An exposed tryptophan marks the site addressed here on a C2 domain-containing protein from Didymodactylos carnosus. It lies on a strand, among other strand residues and beside a glycine-rich loop. The binder is a 64-residue miniprotein that meets this surface with two helices. All structures and binding outcomes below come from prediction, and none has been measured.

Target sequence: MFCLEKCKQERKTHSIIYTMGRLTVEVLEGRHLKNEDIGGEDDAYVELWLLDDQKDKQRTKVVNNSNNPKWKETLVFDLGGKKYDYLQVAVYDKDPVGQDHIGSAKVDLKNVYGSGESIEWITLAPGAGGTAINGLIHLKMKYEN

Starting binder sequence: NANIDAKVDATFERQLKVSRYMHRAQKRYQKAPPGSKKARLAARRFSQGKKRMEELQKINRNPQ

Here is the predicted structure of the unmutated complex.
Amino acid sequence: MFCLEKCKQERKTHSIIYTMGRLTVEVLEGRHLKNEDIGGEDDAYVELWLLDDQKDKQRTKVVNNSNNPKWKETLVFDLGGKKYDYLQVAVYDKDPVGQDHIGSAKVDLKNVYGSGESIEWITLAPGAGGTAINGLIHLKMKYEN
Amino acid sequence: NANIDAKVDATFERQLKVSRYMHRAQKRYQKAPPGSKKARLAARRFSQGKKRMEELQKINRNPQ
Repeated sequence: MFCLEKCKQERKTHSIIYTMGRLTVEVLEGRHLKNEDIGGEDDAYVELWLLDDQKDKQRTKVVNNSNNPKWKETLVFDLGGKKYDYLQVAVYDKDPVGQDHIGSAKVDLKNVYGSGESIEWITLAPGAGGTAINGLIHLKMKYEN
Repeated sequence: NANIDAKVDATFERQLKVSRYMHRAQKRYQKAPPGSKKARLAARRFSQGKKRMEELQKINRNPQ
């Protein structure tokens, strides 16, 4: 009974799945975030995900009343043996009723896979196809295989 | 670090200027007759702005 369960784990994919890649993202800070609050600064948080369906979405805590928030918060993604092309980023202003979108970006992960680490200031845009920029976000990313 | 913050701020200000340049080019493209010289000039200026924005984003990767 115990031998079958142990053999099944060892043969199937136990080690390969759990050890095949991890992306660590430290969300350091935002800068020049567009102000969506009337008479005030943003209550900002960051959402990150790799999957198009966003089932792996993770978010930071809210940093209140700042257009230049400092989160210094680490989020970890298990890659399951895949190398996704982009880290997707969305920044929101938390308001009493819900949230307002500040800006988004797709972060090319090629450099992180190549060097193992990348530290980047990412330009936020309100949407695809536009010309506006809505601030910057500072990310430190690490890839471990 | 005050020096790194100042470099990031300066680069962001340049990004804002490029953003406005691209917006003007986009508006001119939308108003121009399709296939006209005006439309081609506007498209070229938009492309130039996009290239400059990409250069500024690379500077932000490791501001020194």

The tryptophan is target W121. The binder's first helix runs from it, past target R31, H32 and L136, to loop residues I133 and T131. The second helix reaches target T131, T123, W121 and E120. Each candidate is made from the best design so far and compared with it. Edits always refer to the binder.

The first candidate is V8S, at a first-helix valine that rests against target W121. The model estimates that it greatly diminishes binding, and no reliable complex emerges. Serine is smaller and polar, so it probably covers the indole ring poorly.

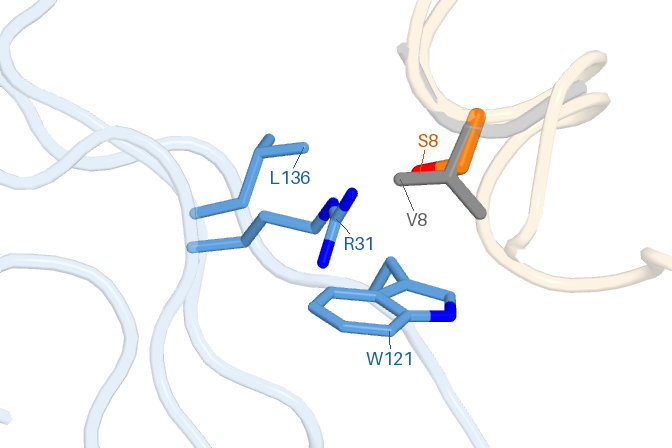
V8S overlaid on the earlier pose near target R31, W121 and L136, with the old side chain gray, the new one orange and target residues blue. In every panel, a dashed line is a polar contact in that particular model; the discussion ignores those that don't recur across predictions.

F12L changes a first-helix ring that lies against target H32, I133, G135 and L136. In silico, it looks like a major downgrade, with no dependable placement of the binder. Leucine is still hydrophobic, which suggests that this patch also needs the breadth or flatness of a ring.

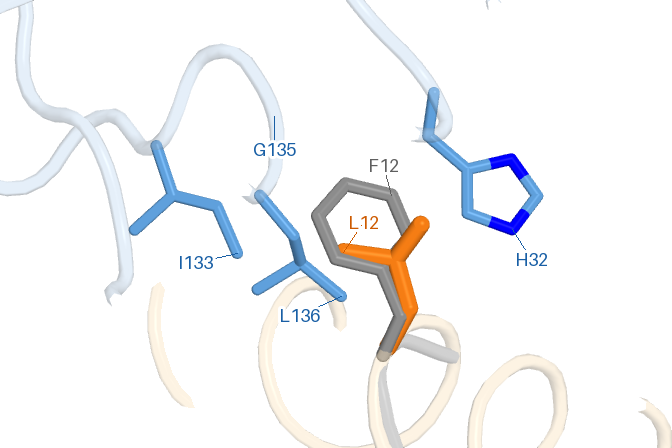
F12L overlaid on the earlier pose, with target H32, I133, G135 and L136.

D9G+L16R alters two first-helix residues. Binder D9 forms a salt bridge with target R31 and a hydrogen bond to H32, while L16 touches target I133. If this pair is introduced, binding is expected to weaken sharply. The model settles on no pose. Glycine removes the carboxylate and may loosen the helix, and arginine brings charge to a nonpolar contact, so either could be responsible.

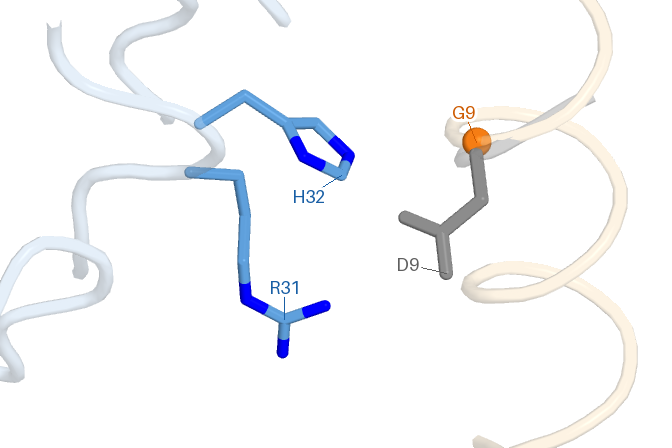
D9G, with target R31 and H32.

F12K returns to the ring that covers target H32, I133, G135 and L136. Predicted binding by this variant trails far behind that of the starting design, and its placement is uncertain. A flexible, charged lysine is probably a poor cover for this largely nonpolar patch.

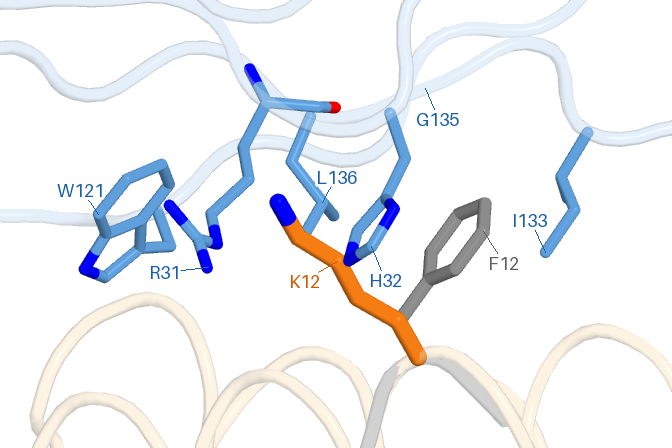
F12K overlaid on the earlier pose, with target R31, H32, W121, I133, G135 and L136.

F46Y adds a hydroxyl to a second-helix ring that touches target T131. Computed affinity following the edit turns out essentially unchanged, and F46 is retained. The tyrosine keeps the T131 contact, while binder R61 stops packing against target E120. The hydroxyl appears to find no useful partner.

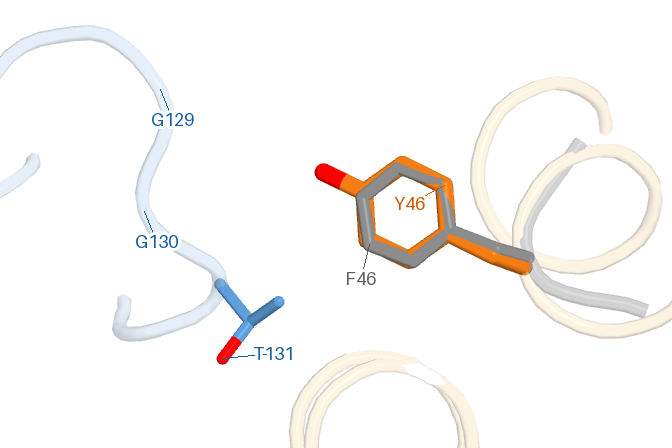
F46Y, with target G129, G130 and T131.

F12W enlarges the ring facing target H32, I133, G135 and L136. Modelled binding to the target is improved, and this becomes the best design so far. The tryptophan meets the same residues, although binder P63 loses contact with target W121. Since G135 has no side chain, there may be room for the broader ring to cover more surface.

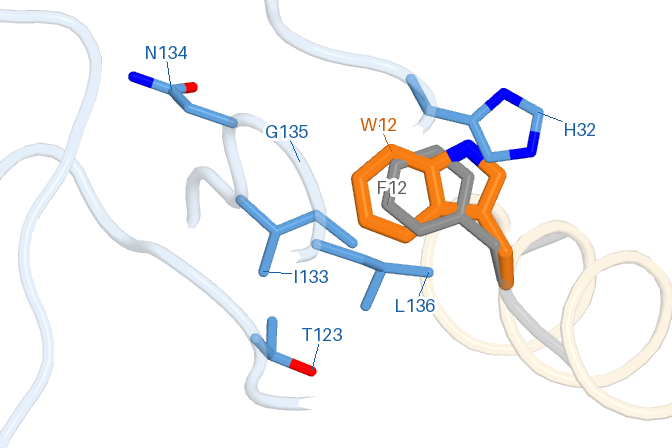
F12W, with target H32, T123, I133, N134, G135 and L136.

W12Y+L16Q replaces that tryptophan along with the leucine touching target I133. The model estimates that the pair diminishes binding, so it is dropped. Binder Y12 keeps the ring contacts and adds a hydrogen bond to the G135 backbone. Q16 still touches I133 and bonds to its backbone, and binder P63 regains W121. Extra hydrogen bonds thus do not guarantee a gain, perhaps because polar groups must shed water to form them.

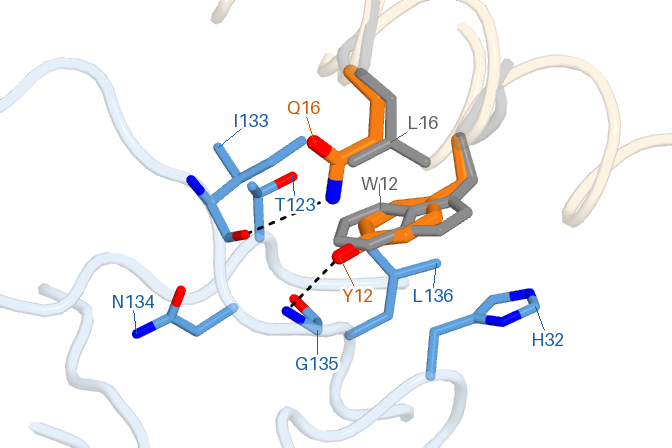
W12Y+L16Q, with target H32, T123, I133, N134, G135 and L136.

Q15L+S19F+N60W makes three polar positions hydrophobic. Binder Q15 hydrogen-bonds to target T123 and touches I133, S19 bonds to the T131 backbone, and second-helix N60 only grazes W121, T123 and L136. Checked computationally, the set looks like a severe downgrade and yields no credible complex. Lost hydrogen bonds and crowding by the new rings are both plausible causes.

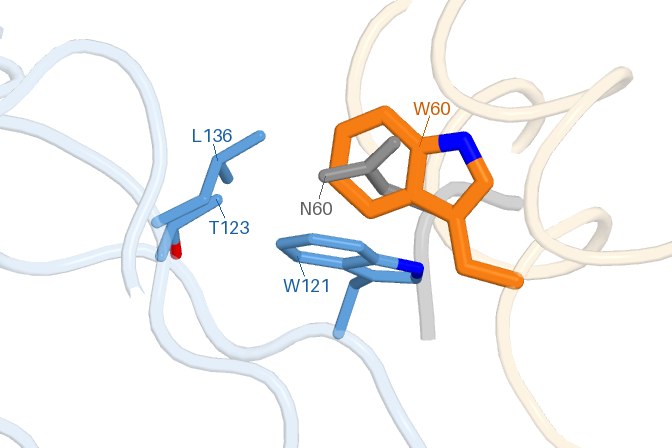
N60W, with target W121, T123 and L136.

W12Y+N60Q changes the ring over target H32, I133, G135 and L136 and lengthens the asparagine that skims W121, T123 and L136. With these edits, binding is predicted to improve greatly, and both are carried forward. Binder Y12 again bonds to the G135 backbone, Q60 now sits against L136, and P63 returns to W121. Glutamine's extra reach may help close the interface. The contrast with W12Y+L16Q suggests that the accompanying edit matters, although neither pair isolates the tyrosine.

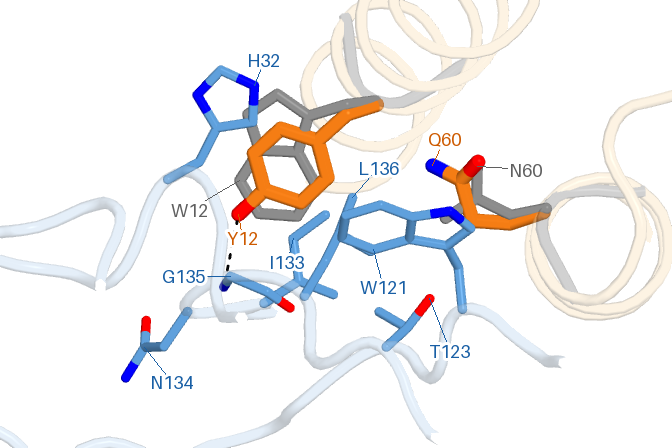
W12Y+N60Q, with target H32, W121, T123, I133, N134, G135 and L136.

In S19D+Q57R+R61M, the original serine bonds to the target T131 backbone and second-helix Q57 touches T123. Binder R61 lies against E120 and I122 and shares a backbone hydrogen bond with W121. The variant's computed binding trails that of the best design so far. R57 keeps T123 and bonds to the G130 and A132 backbones, while M61 retains E120 and the W121 bond but not I122. D19 touches I133 instead of bonding to T131, and binder F46 also loses T131. A weaker hold on that threonine may outweigh the new bonds.

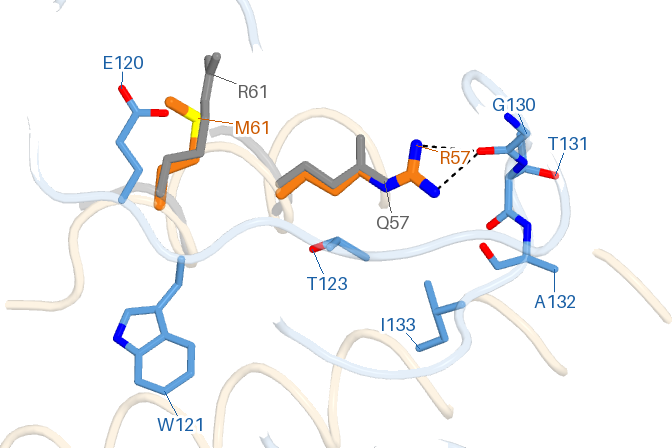
R61M and Q57R, with target E120, W121, T123, G130, T131, A132 and I133.

Y12T+L16Y removes the ring bonded to target G135 and places one a helical turn away, where leucine touches I133. Predicted affinity turns out much lower, with no well-defined pose. Threonine is probably too small for the patch, and a ring at position 16 does not appear to compensate.

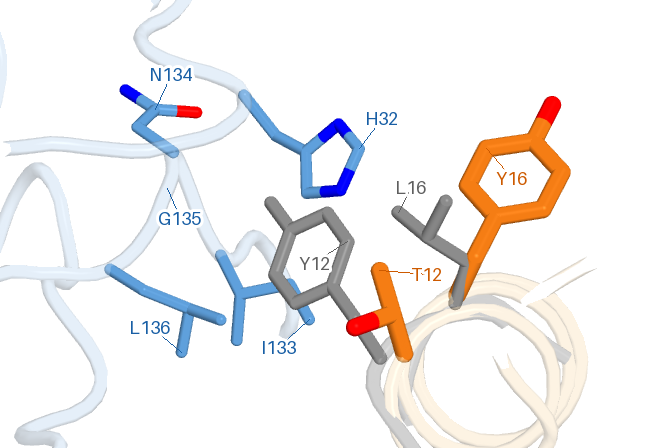
Y12T+L16Y overlaid on the earlier pose, with target H32, I133, N134, G135 and L136.

Y12F+R61S+P63Q edits the tyrosine bonded to target G135, the arginine against E120 and I122, and the tail proline on W121. Binding is preserved in the model, and the best design so far stands. Binder F12 keeps the ring contacts without the hydrogen bond. S61 bonds to E120 and retains the backbone link to W121, Q63 only brushes W121, and binder Q64 picks up target I119. The tail seems adaptable, though gains and losses could be cancelling.

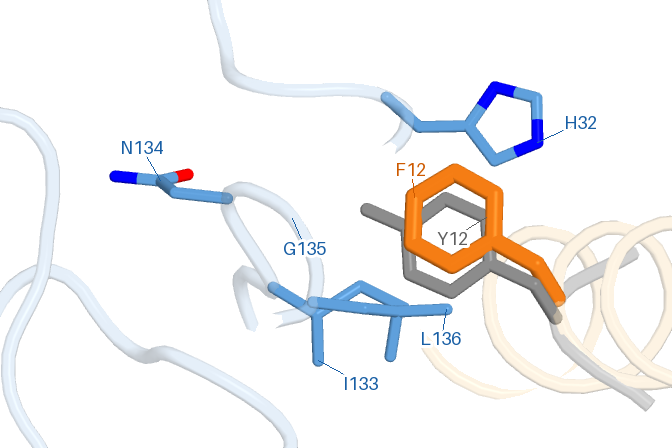
Y12F, with target H32, I133, N134, G135 and L136.

V8D puts a carboxylate where valine meets target W121. The model estimates a steep fall in binding and cannot place the binder with confidence. Together with V8S, this suggests that the tryptophan needs a nonpolar partner here.

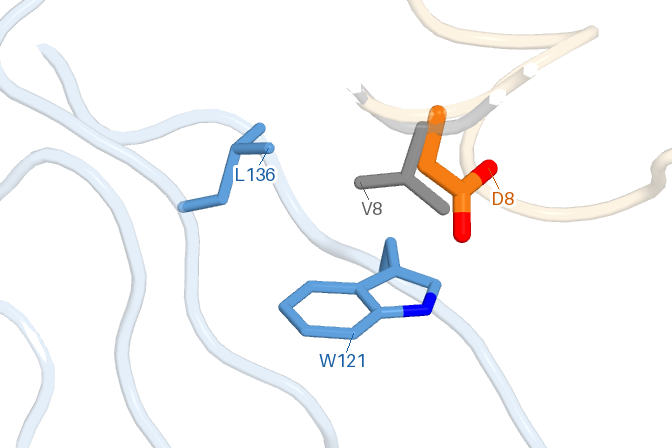
V8D overlaid on the earlier pose, with target W121 and L136.

Y12T+S19L+R61E changes the ring at target G135, the serine bonded to T131 and the arginine beside E120. In silico, it looks like a large downgrade, and no convincing arrangement is found. Loss of the ring could suffice, but leucine also forfeits the serine's hydrogen bond, and glutamate may repel E120.

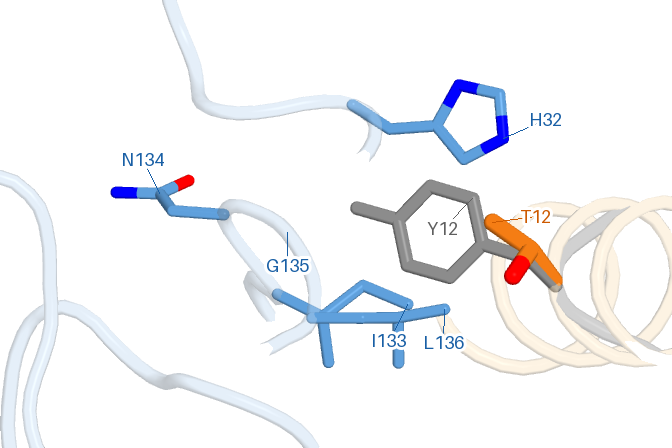
Y12T overlaid on the earlier pose, with target H32, I133, N134, G135 and L136.

D5Y+Q26K+R61A involves two marginal first-helix residues, with D5 just reaching target R31 and Q26 skirting G129 and T131. It also shortens the arginine against E120 and I122. If these edits are introduced, binding is expected to improve, and all three enter the best design so far. Binder Y5 lies against target E29, R31 and W121 and hydrogen-bonds to E29. K26 remains peripheral, and A61 gives up I122 but keeps E120 and the backbone bond to W121. The tyrosine's added coverage is a plausible source of the gain, but it is not tested alone.

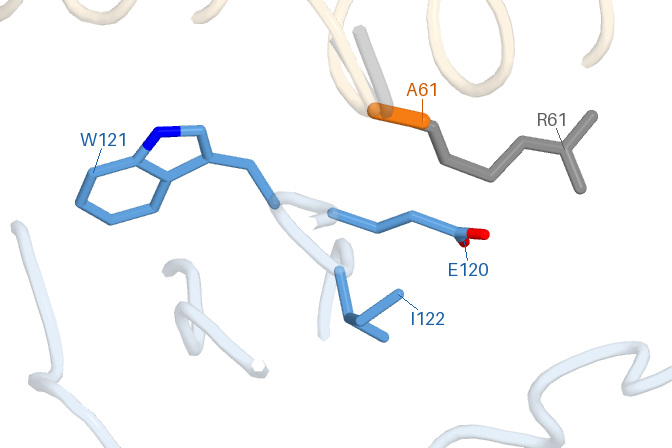
R61A, with target E120, W121 and I122.

D9N+Q60I+A61R alters the aspartate paired with target R31 and H32, the glutamine now touching both W121 and L136, and the alanine beside E120. Modelled binding by this variant falls far short of the best design so far. Binder N9 keeps the H32 bond but loses the salt bridge, I60 keeps only L136, and Q57 loses target T123. R61 forms a salt bridge with E120. Since earlier best designs carry that arginine, the changes at positions 9 and 60 are the likelier causes.

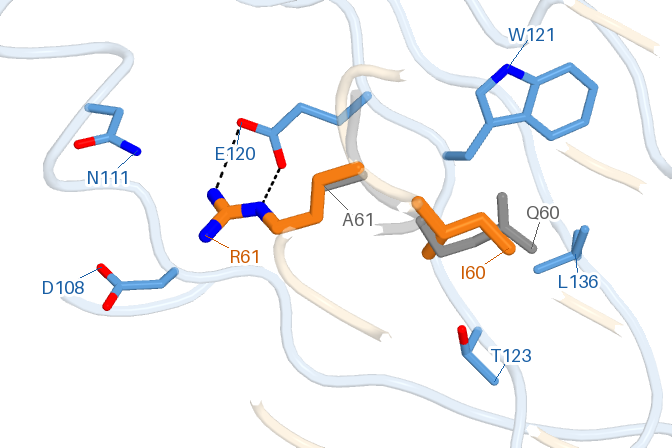
A61R and Q60I, with target D108, N111, E120, W121, T123 and L136.

Y12F+K51R removes the hydroxyl from the ring bonded to target G135 and swaps a second-helix lysine that has no consistent target contact. Computed affinity turns out about the same, and neither edit is adopted. Binder F12 keeps the ring contacts, R51 makes no steady contact either, and Q15 settles against target T123 and I133. The ring therefore seems to matter more than its hydrogen bond.

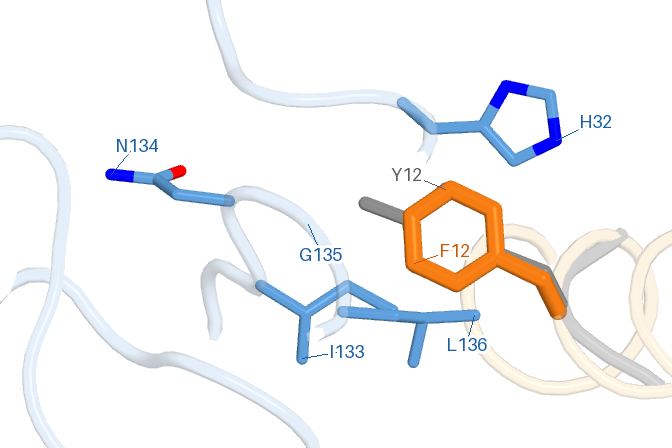
Y12F, with target H32, I133, N134, G135 and L136.

Q15A+S19R+Q60A replaces the residues bonded to target T123 and T131 and the glutamine against W121 and L136. Predicted binding is severely impaired, leaving no trustworthy pose. The alanines probably cannot reach their partners, and arginine may be too large to sit against the loop.

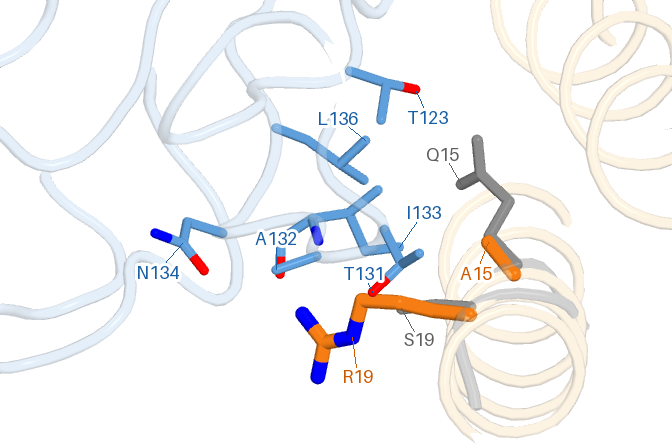
S19R and Q15A overlaid on the earlier pose, with target T123, T131, A132, I133, N134 and L136.

L16F+S19L+Q60W enlarges the residues facing target I133, the T131 backbone, and W121 and L136, respectively. The model estimates that binding is greatly diminished, and the complex is left unresolved. As with Q15L+S19F+N60W, added bulk may crowd the interface, but no single edit can be blamed.

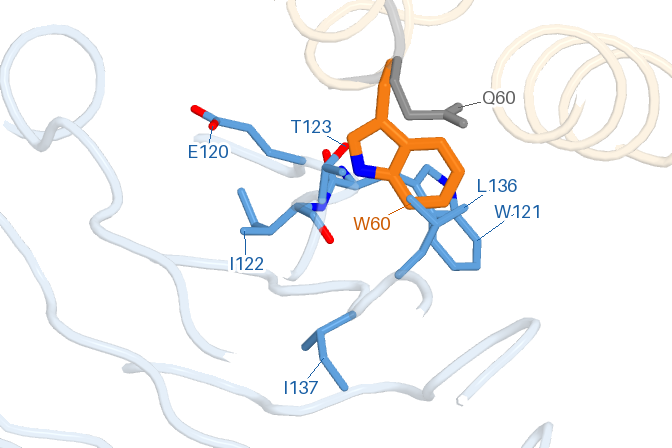
Q60W overlaid on the earlier pose, with target E120, W121, I122, T123, L136 and I137.

The best design overall is the one produced by D5Y+Q26K+R61A. Relative to the start it carries D5Y+F12Y+Q26K+N60Q+R61A. Its interface is modelled with confidence, and its predicted binding is far better than that of the starting design.

Final binder sequence: NANIYAKVDATYERQLKVSRYMHRAKKRYQKAPPGSKKARLAARRFSQGKKRMEELQKIQANPQ

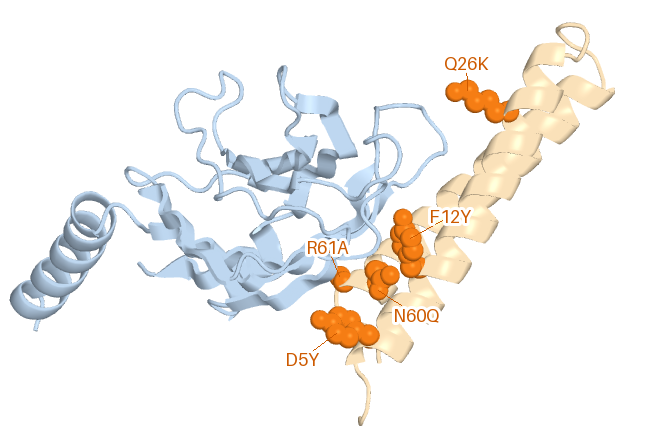
The final complex, with the target pale blue, the binder pale orange and side chains that differ from the start as orange spheres.

For this target, the predictions most clearly favor an aromatic ring at binder position 12, covering target H32, I133, G135 and L136, and a nonpolar residue such as valine at position 8, against W121. Phenylalanine, tyrosine and tryptophan are all accommodated at 12. Leucine or lysine there, and serine or aspartate at 8, should be avoided.

The remaining preferences rest mostly on combined edits and are less certain. The predictions favor binder Y5 across target E29, R31 and W121, D9 paired with R31 and H32, and Q60 reaching W121 and L136. They also favor keeping Q15 for target T123, L16 for I133 and a small serine at 19 for the T131 backbone. Binder M22 and F46 on T131, M53 on I133, Q57 on T123 and P63 on W121 complete the interface. Position 61 bonds to W121 through its backbone and appears to accept arginine, serine or alanine. Every candidate with a bulky residue at 19 or tryptophan at 60 fares badly in the model, so the predictions favor moderate side chains at those positions over extra hydrophobic bulk.